User: The target is a SPOR domain-containing protein from Photobacterium.

Target sequence: MVESREPQKASYEFAAAPETGFTVQVLGLSQNNGFAPYVAKLPGQQPVWINQKTYREKPWYTLLYGHFKTVEEAQAAIQQLPGDIQSFGPFVRSLAKIHQSPEPKLTKVN

Starting nanobody, numbered sequentially along the chain: QVQLVESGGGLVQAGGSLRLSCAASGRTSDDFVTAWFRQAPGKEREFVAAVNSEGFTNYADSVKGRFTISRDNAKNTVFLQMNSLKPEDTAVYYCAARHDDFQSPRWDGYPYWGQGTQVTVSS

Here is the predicted structure of the unmutated complex.
Amino acid sequence: MVESREPQKASYEFAAAPETGFTVQVLGLSQNNGFAPYVAKLPGQQPVWINQKTYREKPWYTLLYGHFKTVEEAQAAIQQLPGDIQSFGPFVRSLAKIHQSPEPKLTKVN
Amino acid sequence: QVQLVESGGGLVQAGGSLRLSCAASGRTSDDFVTAWFRQAPGKEREFVAAVNSEGFTNYADSVKGRFTISRDNAKNTVFLQMNSLKPEDTAVYYCAARHDDFQSPRWDGYPYWGQGTQVTVSS
């Protein structure tokens, strides 16, 4: 029988990011253990997720910053990012499109 | 496979404008980011601008307010409108593409590249 799950992280695995609105896709990594220095550079006050997907039978992880109601707010948020983060080519993405991928696995990091 | 062909480069005076085009063939732009990079002699390739499959854009600080990237999905073409050109913008400009979902932090994360078009800005 499945025992009790670990508390805070497990509750966020399936508390999906909202399915509407916009986020900023900051960068992707092939491993989930490299995001800490980038998360540390993100402005506070916004939720942060890591989206795990499968690419050619291997995991791929993307860092998502923020939940915004409009494209304009999300674009303005990109302009507030540090220059080295902006050099990664962060983008607005609609949360609807992110959820179109089969089985997105979004984990809130903050 | 995706094939990319750039056009529109040339010689222009400082303060002038050029419009670059990147025509794509093969698999579509439905899930692709198209980006422009540039490389000046003796320097590494640097990011200029990109547009993703949903039409959202991003720009390097050095070109914000001067360059505009756009796409015409009907023609499978991405444009870079370059205004207020400076001698420092002189470079070979490359069009590159990658999937939306598989963003990498560097230019070497783009699997598809055009052959480049020269832009020269005279003083």
């Amino acid at each position: 029988m499945v025992e009790s799950r670990e508390p805070q992280k497990a509750s966020y695995e399936f508390a999906a990011a909202p399915e509407t609105g916009f986020t900023v896709q900051v960068l992707g990594l092939s491993q989930n253990n490299g995001f800490a220095p980038y998360v540390a550079k993100l402005p506070g006050q916004q939720p942060v997720w890591i989206n795990q997907k499968t690419y050619r039978e291997k995991p791929w992880y993307t860092l998502l910053y923020g939940h915004f109601k409009t494209v304009e707010e999300a674009q303005a948020a990109i302009q507030q990012l540090p220059g080295d983060i902006q050099s990664f080519g962060p983008f607005v993405r609609s949360l609807a499109k992110i959820h179109q991928s089969p089985e997105p696995k979004l984990t809130k990091v903050n | 496979q995706v094939q990319l062909v750039e056009s529109g480069g040339g010689l222009v005076q400082a303060g002038g404008s050029l419009r670059l085009s990147c025509a794509a063939s093969g698999r579509t732009s439905d899930d692709f980011v198209t980006a422009w990079f540039r490389q000046a002699p003796g320097k590494e390739r640097e990011f200029v601008a990109a547009v993703n499959s949903e039409g959202f854009t991003n720009y390097a600080d050095s070109v914000k307010g001067r360059f505009t990237i756009s796409r015409d999905n009907a023609k499978n073409t991405v444009f870079l409108q370059m205004n207020s050109l400076k001698p420092e913008d002189t470079a070979v400009y490359y069009c590159a593409a990658r999937h939306d979902d598989f963003q990498s932090p560097r230019w070497d994360g783009y699997p598809y590249w055009g052959q480049g078009t020269q832009v020269t800005v005279s003083s």

Advisor: All structures and outcomes here are computed predictions of the interface, not measurements.

User: What's the verdict on the nanobody substitutions N to S at position 52 and F to T at position 102?

Advisor: Unfavourable, with far weaker predicted binding. S52 still touches target F91 but drops the hydrogen bond to target V92's backbone. T102 keeps target Y55 but loses W60. Either substitution could be responsible.

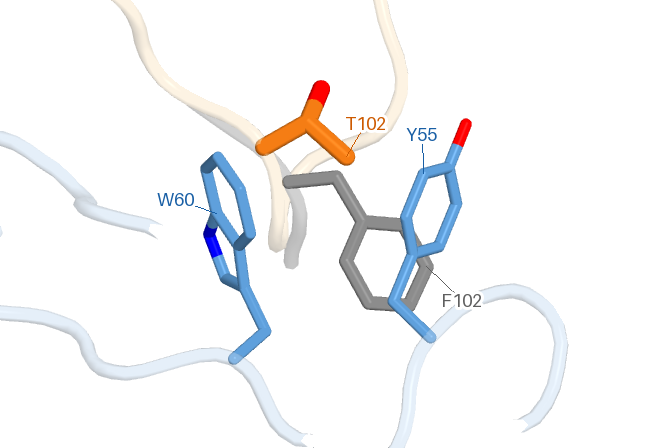
F to T at position 102, with the old side chain gray, the new orange, and target Y55 and W60 blue. Only one of the repeated predictions is pictured each time, with dashes for its possible hydrogen bonds; the description keeps to bonds found in a majority of the models.

User: What is the expected outcome of E to D at position 54, G to D at 55 and Q to S at 103?

Advisor: Probably greatly diminished binding, with no reliable pose. In the parent sequence, E54 hydrogen-bonds to target S94, and Q103 to target Q25 and nearby backbone. Shorter side chains may not reach, though replacing glycine could also strain the loop.

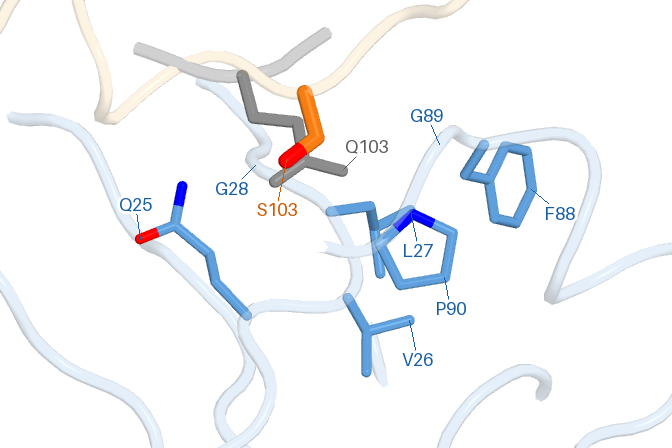
Q to S at position 103, near target Q25, V26, F88 and G89.

User: Are V to M at position 33 and D to V at 101 a help, a hindrance or neither?

Advisor: A predicted hindrance. M33 rests on target F91 as valine does. V101 adds packing on target Y55 and W60 but gives up salt bridges to K53 and R93, suggesting that hydrophobic contact cannot replace the charge.

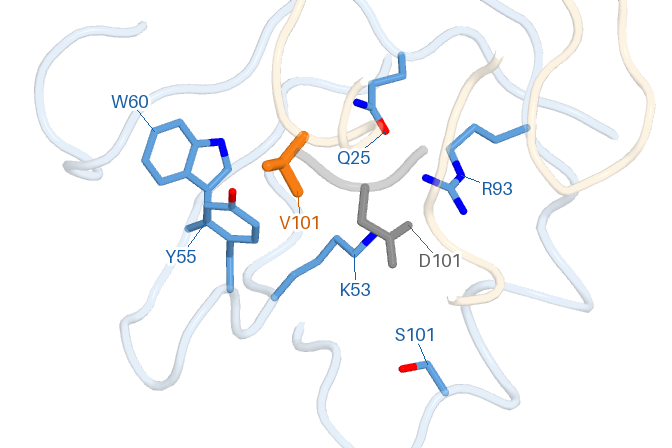
D to V at position 101, near target K53, Y55, W60 and R93.

User: Is the variant with S to I at position 53 and R to W at 98 worse than the parent sequence?

Advisor: Yes, it's predicted to be worse. W98 gains contact with target Y55, but I53 cannot make serine's hydrogen bond to target K97. Binder N52 and E54 also lose bonds to the target backbone, so CDR2 may be disturbed.

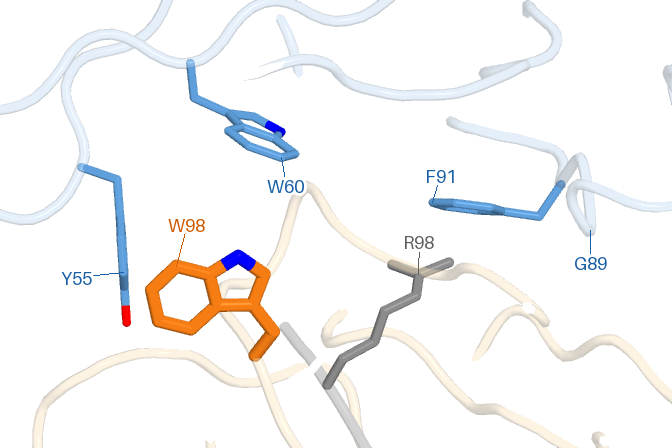
R to W at position 98, with target Y55, W60 and F91.

User: What's the verdict on V to M at position 51, R to L at 98 and Q to L at 103?

Advisor: Neutral: predicted binding is about unchanged, and the parent sequence stays. L103 trades glutamine's hydrogen bonds for broader packing on target Q25, V26, L27 and F91 and a backbone bond to G28, perhaps an even exchange. The other substitutions make little or no contact.

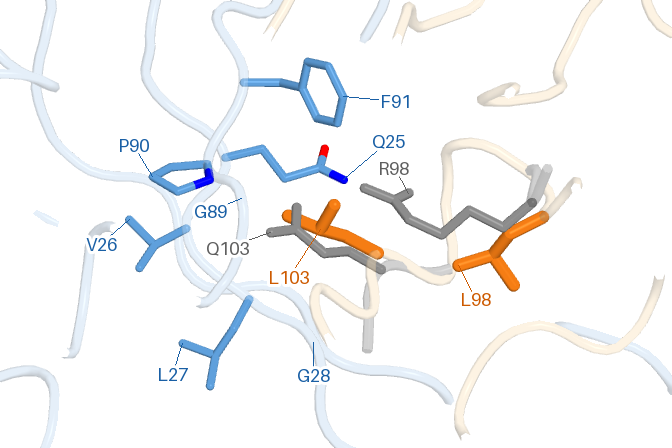
Q to L at position 103 and R to L at 98, with target Q25, L27 and F91.

User: What do you expect from Q to N at position 103, P to R at 105 and D to E at 108?

Advisor: Probably improved binding, making this the parent sequence. N103's shorter amide still hydrogen-bonds to target Q25 and G89. R105 lies against target S87 and G89, replacing proline's contact with F88, while E108 makes no lasting contact. No single substitution can be credited.

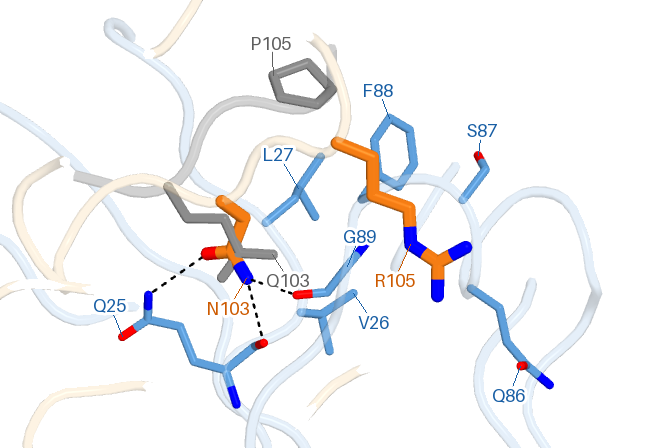
Q to N at position 103 and P to R at 105, near target Q25, S87, F88 and G89.

User: Do R to Y at position 98, R to E at 106 and G to Y at 109 help or hinder?

Advisor: They're a predicted help, and all carry forward. None of these positions holds a steady target contact before or after, so the benefit may be indirect: binder H99 now meets target W60, and binder Y112 hydrogen-bonds to target R56.

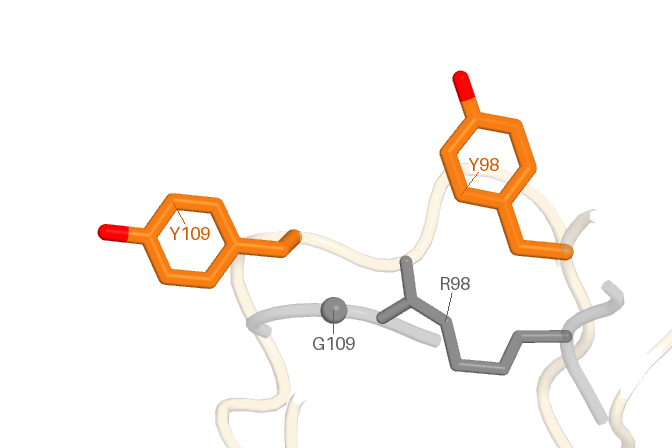
R to Y at position 98 and G to Y at 109, with no target residue near enough to draw.

User: Is binding worse with S to L at position 29, D to E at 100 and F to V at 102?

Advisor: Yes, modelled binding is worse. E100 gains a salt bridge to target K97, and its backbone bond moves from target R93 to Q25. V102 only grazes target W60, L29 stays clear, and binder Y112 releases target R56. The contacts single out no cause.

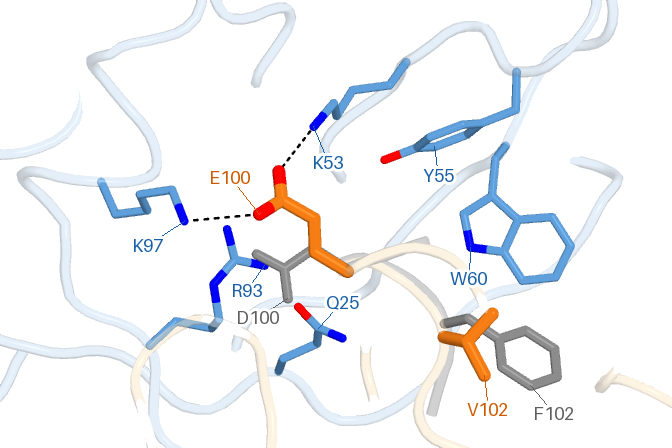
D to E at position 100 and F to V at 102, near target Q25, W60, R93 and K97.

User: What's the verdict on F to H at position 56, D to G at 101 and R to I at 105?

Advisor: Unfavourable, with far weaker computed binding. G101 forfeits the salt bridges to target K53 and R93 and the hydrogen bond to Y55. The smaller, more polar H56 loses target F22 and R93. Extra contact between I105 and target S87 and F88 apparently cannot compensate.

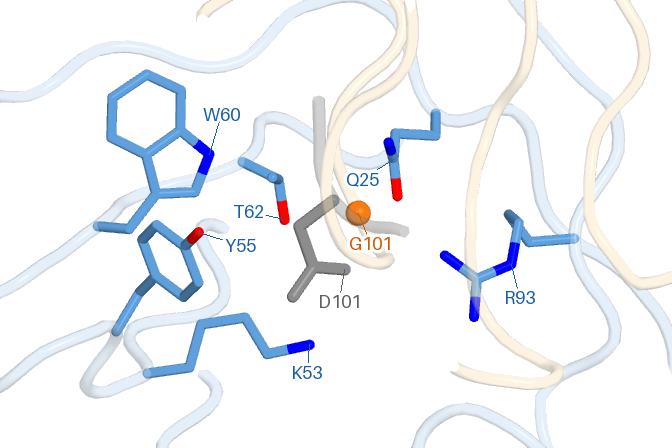
D to G at position 101, near target K53, Y55 and R93.

User: What is the expected outcome of N to G at position 52 and T to I at 57?

Advisor: Probably much weaker binding, and the nanobody cannot be placed confidently. Binder T57 only brushes the target, whereas N52 rests on target F91 and bonds to V92's backbone, so losing the asparagine is the likelier cause.

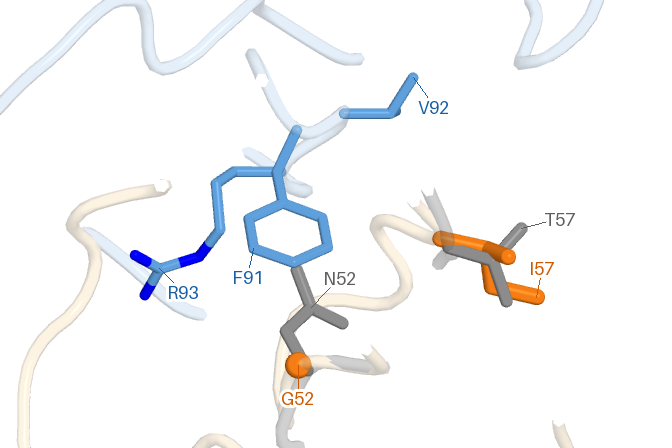
N to G at position 52 and T to I at 57, overlaid on the parent pose near target F91 and V92.

User: Are T to V at position 34 and F to V at 102 a help, a hindrance or neither?

Advisor: A predicted help, and both join the parent sequence. Position 34 stays off the target, and V102 gives up packing on target W60. The loop may settle differently, since binder N103, S104 and R105 gain contact with target G28, F91 and F88, respectively. V102 also appears in the unfavourable eighth round, so its companions seem to matter.

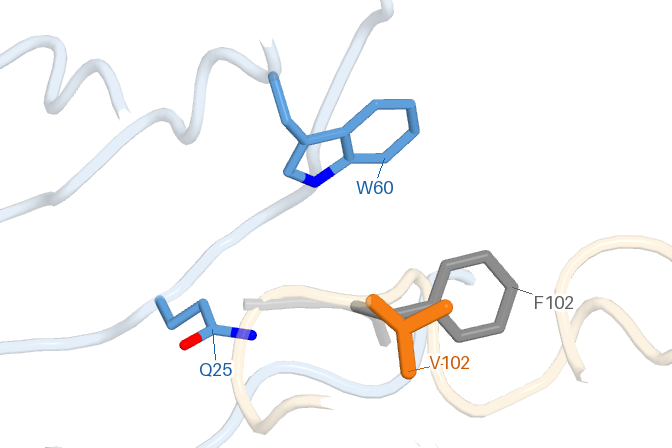
F to V at position 102, near target Q25 and W60.

User: Is the variant with D to Y at position 31, N to L at 58 and D to S at 100 worse?

Advisor: Yes, far worse in the prediction, with no dependable pose. The substitutions remove the acid paired with target K97 and the amide bonded to target G89, both plausible costs. Binder D100 bonds to target Q25 through its backbone, so serine's effect is less clear.

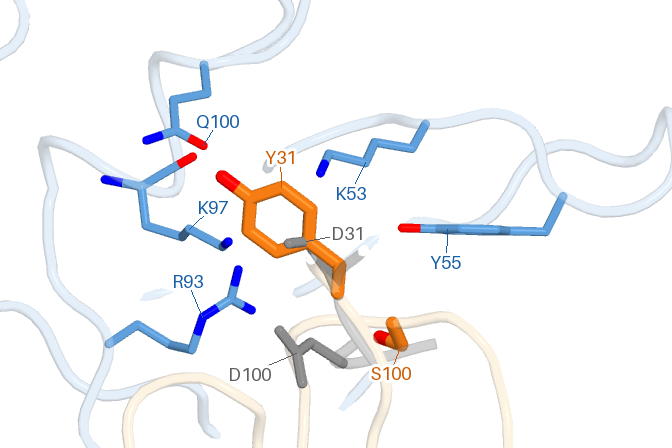
D to Y at position 31 and D to S at 100, overlaid on the parent pose near target R93 and K97.

User: What's the verdict on E to Y at position 54 and N to I at 103?

Advisor: Unfavourable: predicted binding falls sharply, and no convincing pose emerges. Binder E54 pairs with target R93 and hydrogen-bonds to S94, while binder N103 bonds to target G28. Since leucine is tolerated at 103 earlier, the missing glutamate looks more suspect.

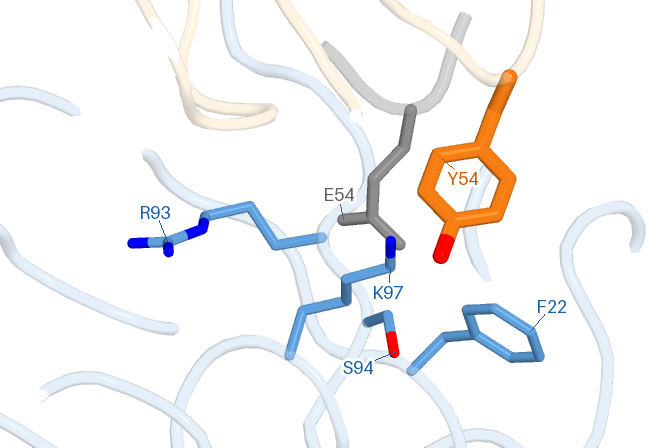
E to Y at position 54, near target R93, S94 and K97.

User: What do you expect from Y to R at position 98, D to E at 100 and V to F at 102?

Advisor: Probably diminished binding. E100 gains a salt bridge to target R93, F102 regains target Y55 and W60, and R98 hardly touches the target. However, binder D31 releases target K97 and binder D101 loses its bond to target Y55, which may outweigh those gains.

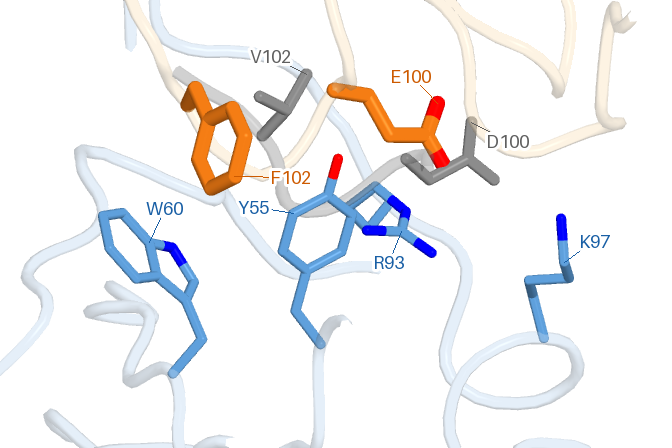
D to E at position 100 and V to F at 102, near target Y55, W60 and R93.

User: Do D to A at position 101 and N to T at 103 help or hinder?

Advisor: They're a predicted hindrance. A101 touches target W60 but cannot pair with K53 or R93, and T103 hydrogen-bonds to target Q25 instead of G28. The lost charge again seems the likely cost.

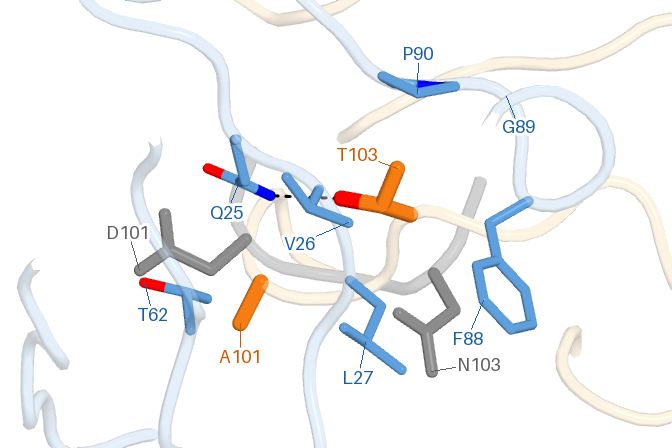
D to A at position 101 and N to T at 103, near target Q25, T62 and G89.

User: Is binding worse with Y to R at position 98, D to E at 100 and Y to G at 109?

Advisor: Yes, it's computed to be far worse. In this parent sequence Y109 leans on target W60, a contact glycine loses. R98 remains peripheral, and E100 again pairs with target R93 while binder D31 loses target K97. Removing the aromatic ring may add to the damage.

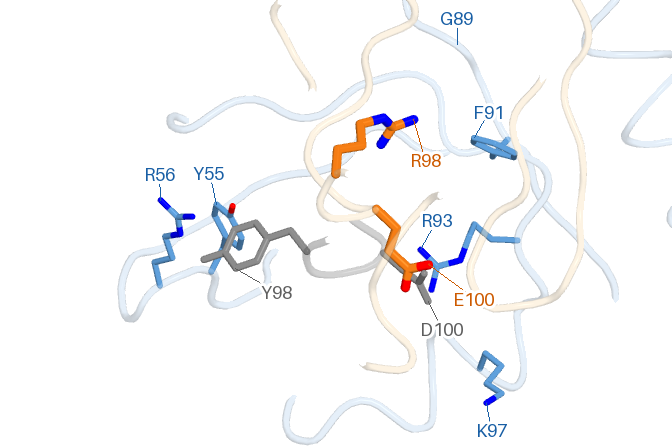
D to E at position 100 and Y to R at 98, with target Y55, R56, F91 and R93.

User: What's the verdict on N to R at positions 58 and 103, with Y to R at 109?

Advisor: Unfavourable, with far weaker predicted binding. The pose shifts, R58 and R103 lose the asparagines' bonds to target G89 and G28, and R109 leaves target W60. Long, charged side chains probably fit poorly where short amides meet the target backbone.

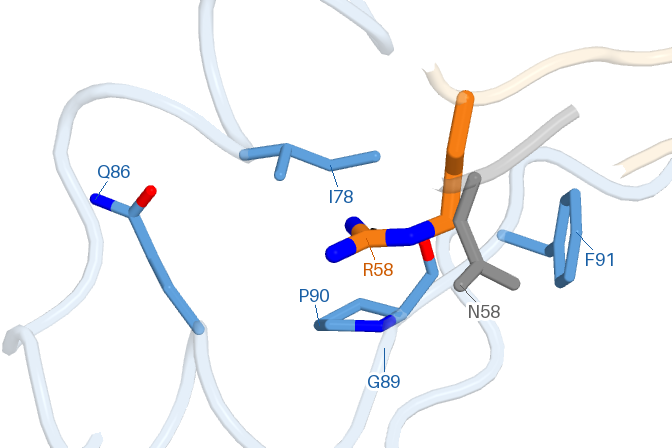
N to R at position 58, near target G89, P90 and F91.

User: What is the expected outcome of F to Y at position 56, D to M at 101 and V to F at 102?

Advisor: Probably greatly diminished binding. Uncharged M101 loses the salt bridges to target K53 and R93. Y56 keeps target V71 and V92 but loses F22 and R93, perhaps because its hydroxyl fits poorly. F102 regains target W60, apparently not enough to compensate.

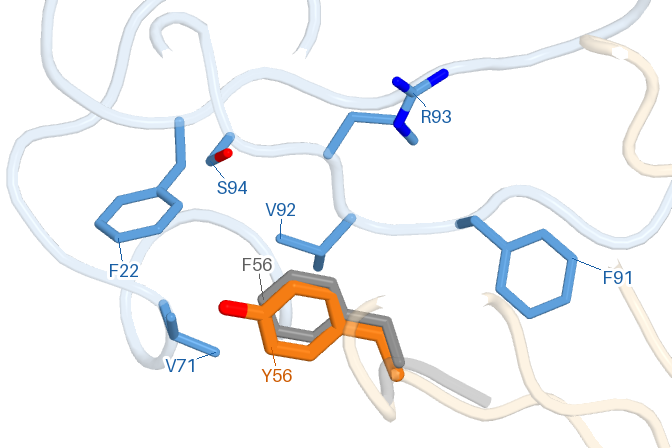
F to Y at position 56, near target F22, V71, V92 and R93.

User: Which design is best overall?

Advisor: The one from round eleven, with a confidently modelled interface and far better predicted binding than the start. Its new residues are V34, Y98, V102, N103, R105, E106, E108 and Y109.

Final sequence: QVQLVESGGGLVQAGGSLRLSCAASGRTSDDFVVAWFRQAPGKEREFVAAVNSEGFTNYADSVKGRFTISRDNAKNTVFLQMNSLKPEDTAVYYCAAYHDDVNSREWEYYPYWGQGTQVTVSS

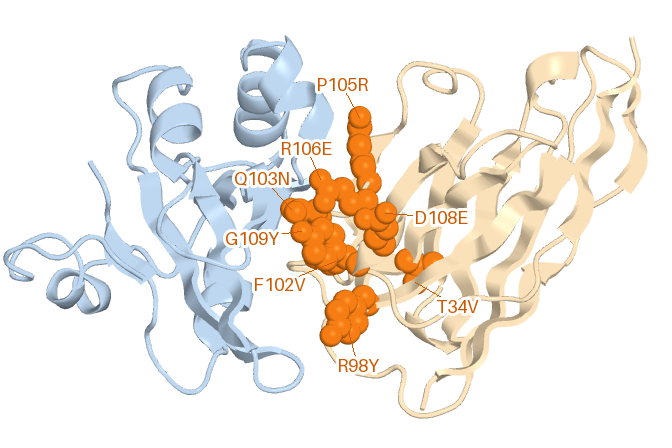
The final complex, with the target pale blue, the binder pale orange and the substituted side chains as orange spheres.

User: What does this target want from a binder?

Advisor: The predictions favour acids facing its basic residues: binder D101 against target K53 and R93, binder E54 against target R93, and binder D31 against target K97. They favour short amides at binder positions 52, 58 and 103 for bonding to the target backbone. For packing, they favour binder F56 against target F22, V71 and V92, binder Y109 on target W60, and binder R105 along target S87 to G89.

Because substitutions come in groups, these individual preferences are inferences. They argue against removing the charge at binder position 101, placing a polar ring at 56, lengthening D100 to glutamate, or swapping the interface asparagines for arginine.